Biochemist: What stands out on this target is an exposed lysine beside a proline, a positive charge at the edge of a mostly greasy patch. The target is a pyridoxamine 5'-phosphate oxidase N-terminal domain-containing protein from the Terrabacteria group, and the binder is a nanobody. Residues are numbered sequentially along each chain.
Target sequence: MPTKQGDVGLLQDPVAQQLLQSKSLAHLAYNWHDGTPRVVPMGFYWNGQEIVMATATDAPKTKVLKNGARVAVSIEHDASPPKILQIRGTVHTDTVEGLAPEYVANARRTMSEEDAQAFLAESARIYPRMTRIFIHPDWVGILDFETRLPSAVERAIERG
Starting nanobody: QVQLVESGGGPVEAGGSLRLSCAASGRTADKYNMAWFRQAPGKEREFLSVLMASNGATSIADSVKGRFTMSRDPAKITVYLQMNGLKPEDTAVYYCAADEDFELLFGYPGAGIDDWGQGTQVTVSS

This is the structural model for those sequences.
Amino acid sequence: MPTKQGDVGLLQDPVAQQLLQSKSLAHLAYNWHDGTPRVVPMGFYWNGQEIVMATATDAPKTKVLKNGARVAVSIEHDASPPKILQIRGTVHTDTVEGLAPEYVANARRTMSEEDAQAFLAESARIYPRMTRIFIHPDWVGILDFETRLPSAVERAIERG
Amino acid sequence: QVQLVESGGGPVEAGGSLRLSCAASGRTADKYNMAWFRQAPGKEREFLSVLMASNGATSIADSVKGRFTMSRDPAKITVYLQMNGLKPEDTAVYYCAADEDFELLFGYPGAGIDDWGQGTQVTVSS
């Protein structure tokens, strides 16, 4: 039985893992103090259990992204056909001195070593501390065009 | 909600210098991180520099490091881009941008920023 929309087991789907390991930005949706929705693009790092984002400790979003805050995340690839991962989850945060390890890991994962070194050197000049935003998934969806095996091929595989 | 007015562009000979200015106004304008971008014809917008409101720290894109310097006037919410050693490839429209919640996003210059100036043309002749 295929895993249904909303099931966190969809994080194991090859499409989900492709997008979590991609160079794509995540779009983070959250509510402001006045109840209005906001959406911002963010770099992210998938640690195997949670999506981790990092930002300046005094960034306005940290005022509402506190422990227990509810958020949504969209990660997409503009391939043909397109692939989209949607996650709903709950936030917890902490603060670190200097650049967050996940910020560094994401830069080194998505850039050449030379570009990452330059980017991180400049980032360190503007981020003396960072807030880490951990998003724990509790709802997962995938929008994709899947290639299913023909029924005859699937039955042949099952007999083998 | 911040209004941005750029000035200081124009023609300049190669090797010359220009100083661009961006005046920011509006409620809480002093809380805005200020950034410079440029866009040459037929090319994608390029991040140049940001100045963080909270601590005055700057970041400079590698492509212009050593030639461009960003600074601010603390008495006014005005930031400057000092451009030295100008080359024909610096020809572009230069934009000021502001965001309270700036994210430095490699490969996606200016994504999520809604507050932009009108741009000022810099033309560097040989």

Structural biologist: That lysine is target K61, next to P60. In the starting model, binder D101 and E103, both in CDR3, form salt bridges with it. Further along CDR3, L104, L105 and F106 cover nonpolar target residues such as L25, M42, M111 and F119, while CDR2 lies along I126 and E122. Nobody has measured binding here: structures and outcomes alike come from a structure prediction model. Each trial modifies the best design so far, and a substitution is carried forward only if the result is predicted to be better.

Biochemist: Start in CDR2. Describe the change in predicted affinity resulting from N55→Y.

Structural biologist: Predicted affinity falls, plainly, so N55 stays. The asparagine only grazes target I126 and P128; the tyrosine settles against P128. Meanwhile A57 loses its contact with I126, and the backbone hydrogen bond from I60 to E122 disappears. Probably the bulky ring gains less at P128 than its neighbors lose.

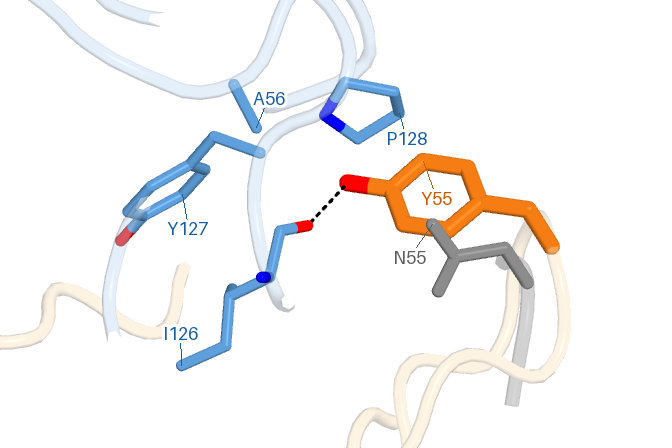
Close-up of N55→Y, with the old side chain in gray, the new one in orange and target residues A56, I126, Y127 and P128 in blue. Throughout, dashed lines are the polar contacts of just the one model drawn; the text follows the consensus of the predictions, so the two can differ.

Biochemist: Now late CDR3. True or false: relative to the best design so far, G112→Y is predicted to favor binding.

Structural biologist: False; it is predicted to disfavor binding, by a large margin, and G112 is kept. The glycine sits lightly by target P41. With tyrosine, the model cannot place the nanobody with confidence, so there are no new contacts to interpret. A large ring where there was no side chain at all is probably too much bulk.

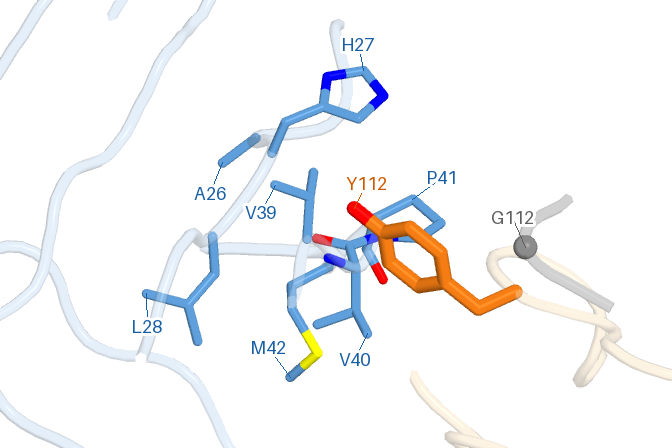
Close-up of G112→Y, the variant laid onto the earlier design's pose, with target residues A26, H27, L28, V39, V40, P41 and M42.

Biochemist: Next, a pair: A57→R in CDR2 + D101→L in CDR3. Does it compromise predicted recognition of the target?

Structural biologist: Yes, recognition is predicted to be badly compromised, and neither substitution is kept. A57 rests on I126. D101 touches P60 and K61, forms a salt bridge with K61 and hydrogen-bonds to its backbone. Neither replacement has a reliable predicted position. Leucine cannot pair with a lysine's charge, which may contribute, but the trial cannot divide the blame.

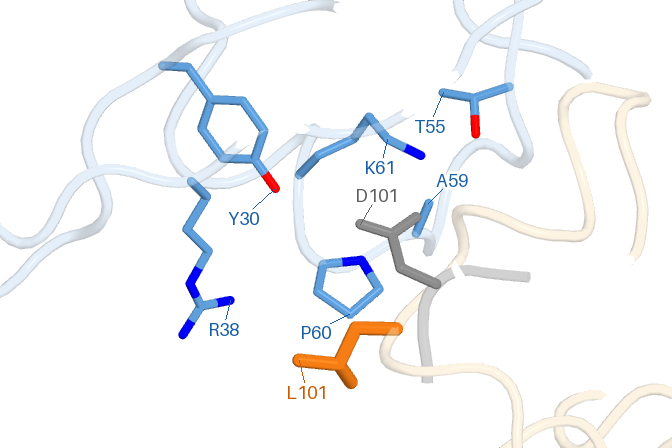
Close-up of D101→L, the variant laid onto the earlier design's pose, with target residues Y30, R38, T55, A59, P60 and K61.

Biochemist: Honestly, is F106→M, in the middle of CDR3, bad news for predicted binding?

Structural biologist: No, it's neutral news: the prediction is about the same, so the best design so far keeps F106. The phenylalanine contacts target M111, D115 and F119. Methionine holds on to M111 and F119 but not D115. Both side chains are sizeable and nonpolar, which probably explains why the swap is tolerated.

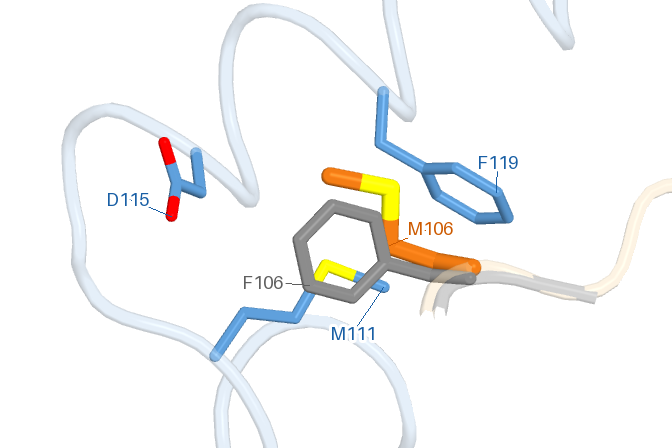
Close-up of F106→M, with target residues M111, D115 and F119.

Biochemist: What is predicted to happen to binding when the binder carries L104→W, also in CDR3?

Structural biologist: Binding probably deteriorates, and severely; L104 remains. The leucine nestles among F119, S123 and I126. Tryptophan keeps F119 and I126, adds Y127, and its backbone hydrogen-bonds to Y103 and Y127. But S123 is lost, as are A57's contact with I126 and I60's backbone hydrogen bond to E122. Those changes don't fully account for so large a drop; the side chain may simply be too big.

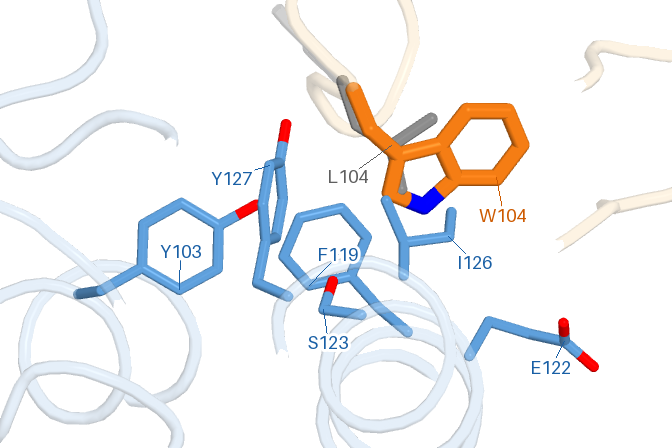
Close-up of L104→W, with target residues Y103, F119, E122, S123, I126 and Y127.

Biochemist: Describe the change in predicted affinity resulting from S54→D in CDR2 + G112→L in CDR3.

Structural biologist: Predicted affinity falls sharply, and both original residues stay. S54 hydrogen-bonds to target D58, while G112 only skims P41. The altered nanobody has no trustworthy placement. Aspartate would bring a negative charge towards another negative charge, a plausible problem, but the leucine at 112 could matter as much.

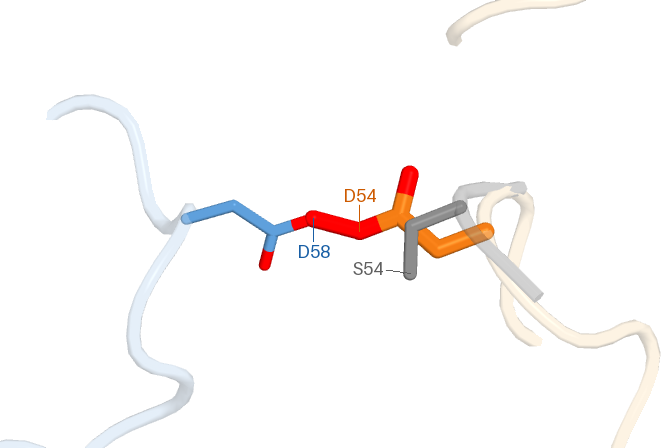
Close-up of S54→D, with target residue D58.

Biochemist: True or false: relative to the best design so far, L105→G + Y108→N, both in CDR3, is predicted to favor binding.

Structural biologist: False; it is predicted to disfavor binding strongly, so both are dropped. L105 covers L25, P41 and M42, and Y108 also leans on L25. The glycine merely brushes F119, and the asparagine has only a slight touch on L25. L104 gains Y127 and F106 gains G43 and Y103, but F106 loses D115, and D101 loses its packing and backbone hydrogen bond at K61. Losing nonpolar surface probably hurts, though the two substitutions cannot be separated.

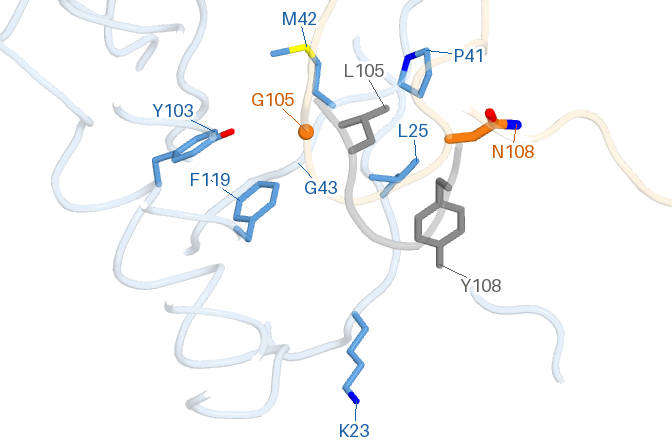
Close-up of L105→G + Y108→N, with target residues K23, L25, P41, M42, G43, Y103 and F119.

Biochemist: Does T58→W in CDR2 + G112→E in CDR3 compromise predicted recognition?

Structural biologist: Yes, heavily, according to the model, and the best design so far is unchanged. T58 makes a backbone hydrogen bond to target R125; G112 has its light contact with P41. The model finds no dependable position for the changed nanobody. Both new side chains are much larger than the old ones, a possible shared fault, but neither can be singled out.

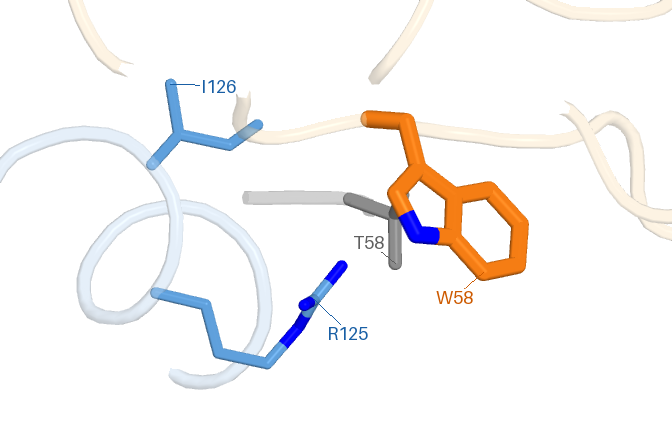
Close-up of T58→W, with target residues R125 and I126.

Biochemist: Is A57→Y in CDR2 + Y108→N in CDR3 bad news for predicted binding?

Structural biologist: Yes, binding is predicted to suffer greatly, and the pair is rejected. A57 sits on I126 and Y108 on L25; after the change, neither position can be modelled reliably. Tyrosine may be too bulky for the small space alanine fills, but the asparagine arrives with it, so that remains a guess.

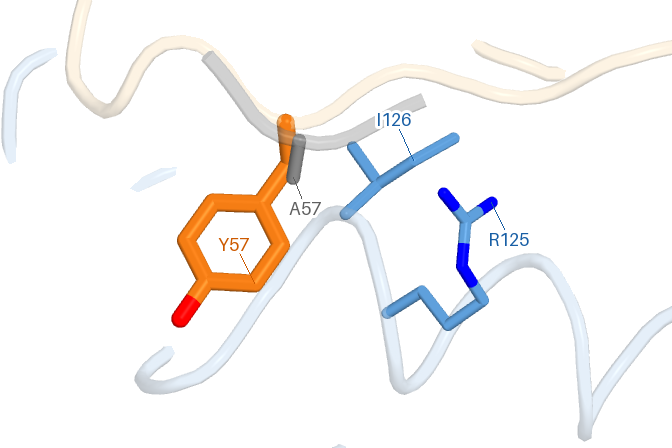
Close-up of A57→Y, with target residues R125 and I126.

Biochemist: What is predicted to happen to binding with S59→Y in CDR2 + E103→Y in CDR3?

Structural biologist: It probably deteriorates by a large margin; S59 and E103 stay. S59 lies against E122. E103 touches M42, hydrogen-bonds to T55 and forms a salt bridge with K61. The new tyrosines have no confident placement. Tyrosine carries no negative charge to offer K61, which may be part of the trouble, though S59→Y could contribute too.

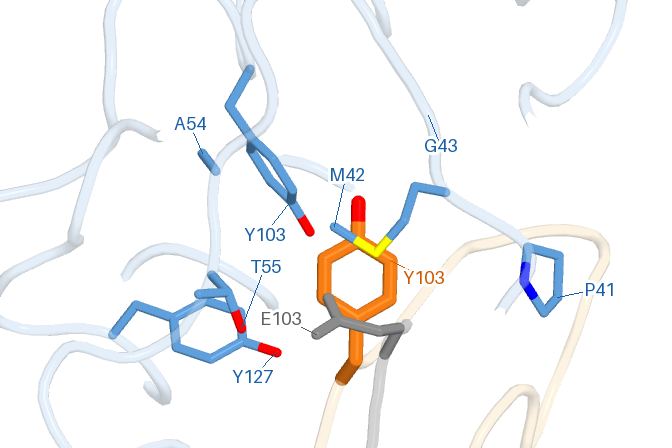
Close-up of E103→Y, with target residues P41, M42, G43, A54, T55, Y103 and Y127.

Biochemist: Describe the change in predicted affinity resulting from L105→F + F106→P, neighbors in CDR3.

Structural biologist: Predicted affinity rises, plainly, and both substitutions are carried forward. F105 keeps the leucine's contacts with L25, P41 and M42. P106 keeps M111 and F119, gives up D115 and gains A107. Elsewhere, S59's side chain now hydrogen-bonds to the backbone of E122, D62's backbone hydrogen-bonds to E122, and E103 touches T55. In exchange, I60's backbone hydrogen bond and K65's salt bridge, both to E122, are lost, along with D101's hydrogen bond to the K61 backbone. Both new residues are nonpolar, as this patch seems to like, but the contacts don't show which one helps.

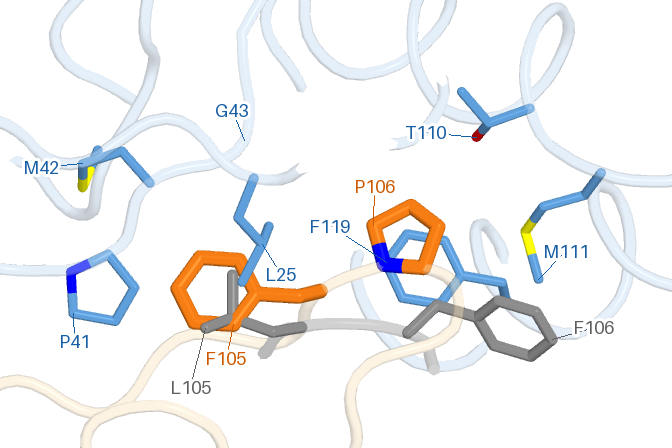
Close-up of L105→F + F106→P, with target residues L25, P41, M42, G43, T110, M111 and F119.

Biochemist: On that new background, true or false: L104→I + Y108→K is predicted to favor binding.

Structural biologist: False; it is predicted to disfavor binding, plainly, so L104 and Y108 stay. I104 keeps the backbone hydrogen bonds to Y103 and Y127 and the contacts with F119 and I126, but loses S123. K108 still rests on L25. I60 and K65 regain their bonds to E122, while S59 and D62 lose theirs and V50 leaves I126. With gains and losses so mixed, the contacts offer no clear reason.

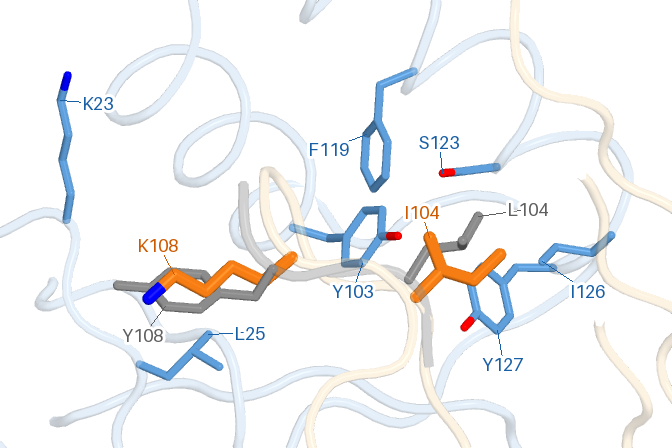
Close-up of L104→I + Y108→K, with target residues K23, L25, Y103, F119, S123, I126 and Y127.

Biochemist: Does S59→N in CDR2 compromise predicted recognition?

Structural biologist: Yes, and to a large degree, so S59 stays. The serine's hydrogen bond to the E122 backbone is gone; asparagine instead lies against E122 and I126. D62 also loses its backbone hydrogen bond to E122, and L104 its contact with S123. Asparagine is polar too, so its greater size may be the issue, but the contacts only partly explain so steep a fall.

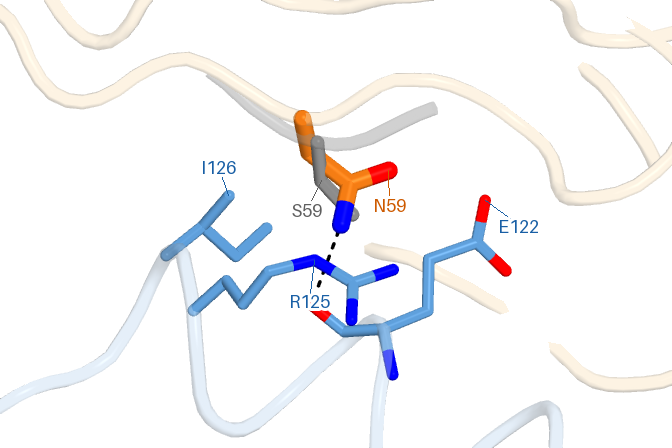
Close-up of S59→N, with target residues E122, R125 and I126.

Biochemist: Is A111→L, late in CDR3, bad news for predicted binding?

Structural biologist: Yes, binding is predicted to suffer, plainly, and A111 is retained. The alanine lightly meets L25 and P41; the leucine presses more fully on P41. Yet D62 loses its backbone hydrogen bond to E122, E103 its contact with T55, and L104 its backbone hydrogen bond to Y103. The extra bulk probably disturbs more than it adds.

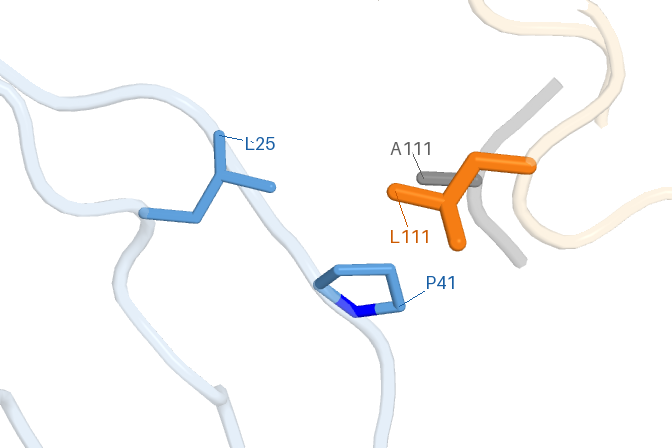
Close-up of A111→L, with target residues L25 and P41.

Biochemist: What is predicted to happen to binding with E100→R + D101→R in CDR3?

Structural biologist: It probably deteriorates drastically, and both acidic residues stay. E100 is only in passing contact with P60, whereas D101 packs there and forms the salt bridge with K61. Neither arginine can be placed with confidence. Two positive charges near a lysine should repel it, a likely reason, though the share of each is unknown.

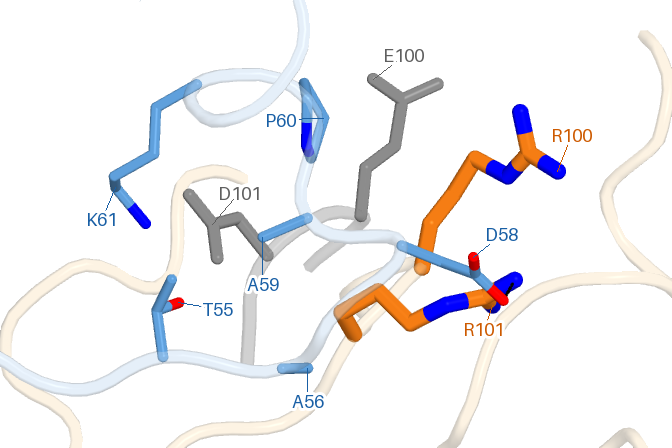
Close-up of E100→R + D101→R, with target residues T55, A56, D58, A59, P60 and K61.

Biochemist: Describe the change in predicted affinity resulting from V50→E + T58→N in CDR2.

Structural biologist: Predicted affinity falls a long way; neither is adopted. V50 sits on I126, and in this background T58 has only marginal contact with R125 and I126. The variant's position is too uncertain to read. A charged glutamate suits a nonpolar isoleucine poorly, which may matter, but T58→N is not ruled out as a cause.

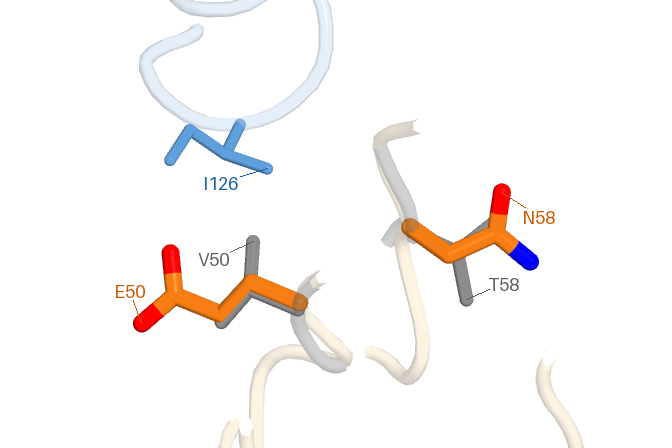
Close-up of V50→E + T58→N, the variant laid onto the earlier design's pose, with target residue I126.

Biochemist: True or false: T58→L in CDR2 + E103→G in CDR3 is predicted to favor binding.

Structural biologist: False; it is predicted to disfavor binding strongly, and the best design so far stands. L58 holds no lasting contact with the target. E103 loses its hydrogen bond and packing at T55 and its salt bridge with K61; glycine just reaches Y127. Losing the charge pair is a likely contributor, though the leucine came along with it.

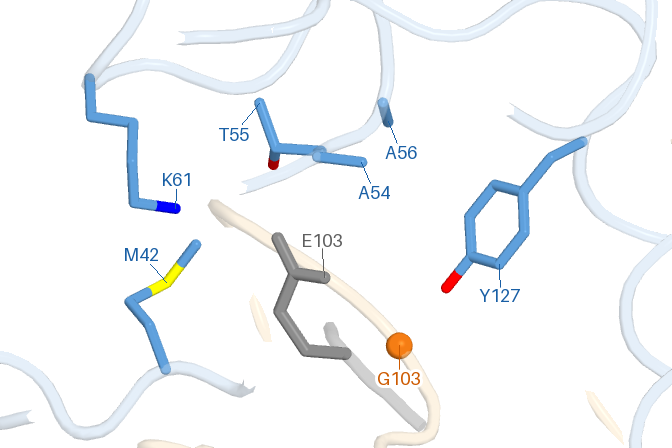
Close-up of E103→G, with target residues M42, A54, T55, A56, K61 and Y127.

Biochemist: Does Y108→D in CDR3 compromise predicted recognition?

Structural biologist: No, recognition is predicted to improve, plainly, and D108 is carried forward. Curiously, the tyrosine's contact with L25 vanishes and the aspartate makes no stable contact of its own. In CDR2, T58 regains its backbone hydrogen bond to R125, S59 reaches I126, and I60 regains its backbone hydrogen bond to E122. V50 leaves I126, and S59 and D62 lose their hydrogen bonds to E122. Nothing at position 108 itself explains the gain; a favorable effect of negative charge near target K23 is possible, but no contact shows it.

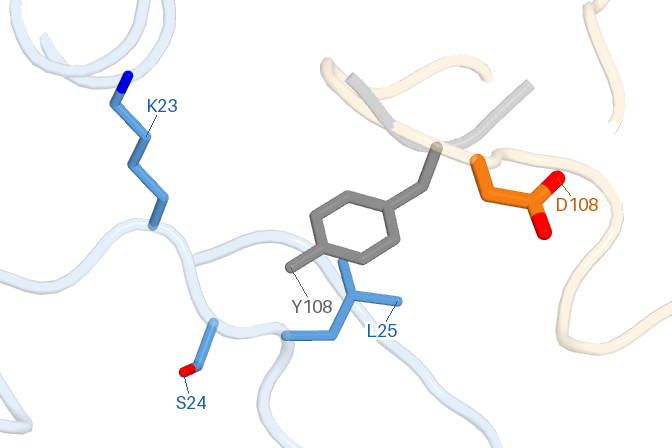
Close-up of Y108→D, with target residues K23, S24 and L25.

Biochemist: So which design is predicted to be best overall?

Structural biologist: The one carrying L105→F, F106→P and Y108→D, whose modelled interface is held with moderate confidence.
Final nanobody: QVQLVESGGGPVEAGGSLRLSCAASGRTADKYNMAWFRQAPGKEREFLSVLMASNGATSIADSVKGRFTMSRDPAKITVYLQMNGLKPEDTAVYYCAADEDFELFPGDPGAGIDDWGQGTQVTVSS

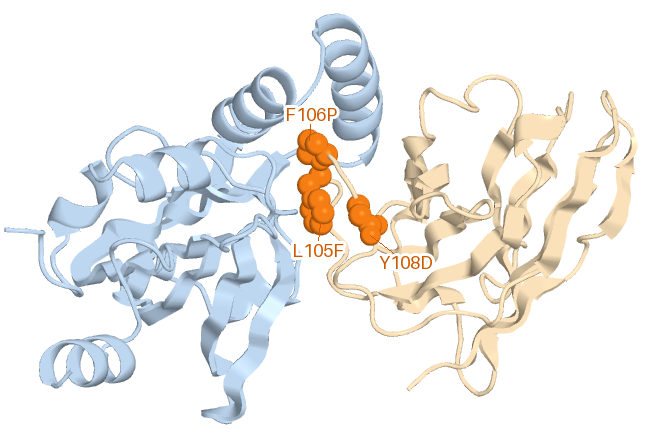
The whole final complex, with the target in pale blue, the binder in pale orange and the side chains that differ from the start as orange spheres.

Biochemist: What, then, does this target want from a binder?

Structural biologist: The predictions favor acidic side chains at D101 and E103, facing K61. Every replacement tried there, whether nonpolar, aromatic, positive or glycine, falls far behind, though always alongside a second substitution.

Next, they favor a nonpolar ridge in CDR3. L104 fits among F119, S123 and I126: tryptophan alone is much worse, and isoleucine does worse in a pair. Leucine or phenylalanine suits 105, by L25. Position 106, against M111 and F119, accepts phenylalanine, methionine or proline.

In CDR2, small residues do best along I126 and E122. S59→N fails badly by itself, N55→Y is worse, and the larger residues tried at A57 fail only in pairs, so that lesson is less certain.

Finally, avoid bulk at G112 and A111, where tyrosine and leucine respectively are predicted to hurt on their own. At 108, aspartate is favored, for reasons the contacts leave open.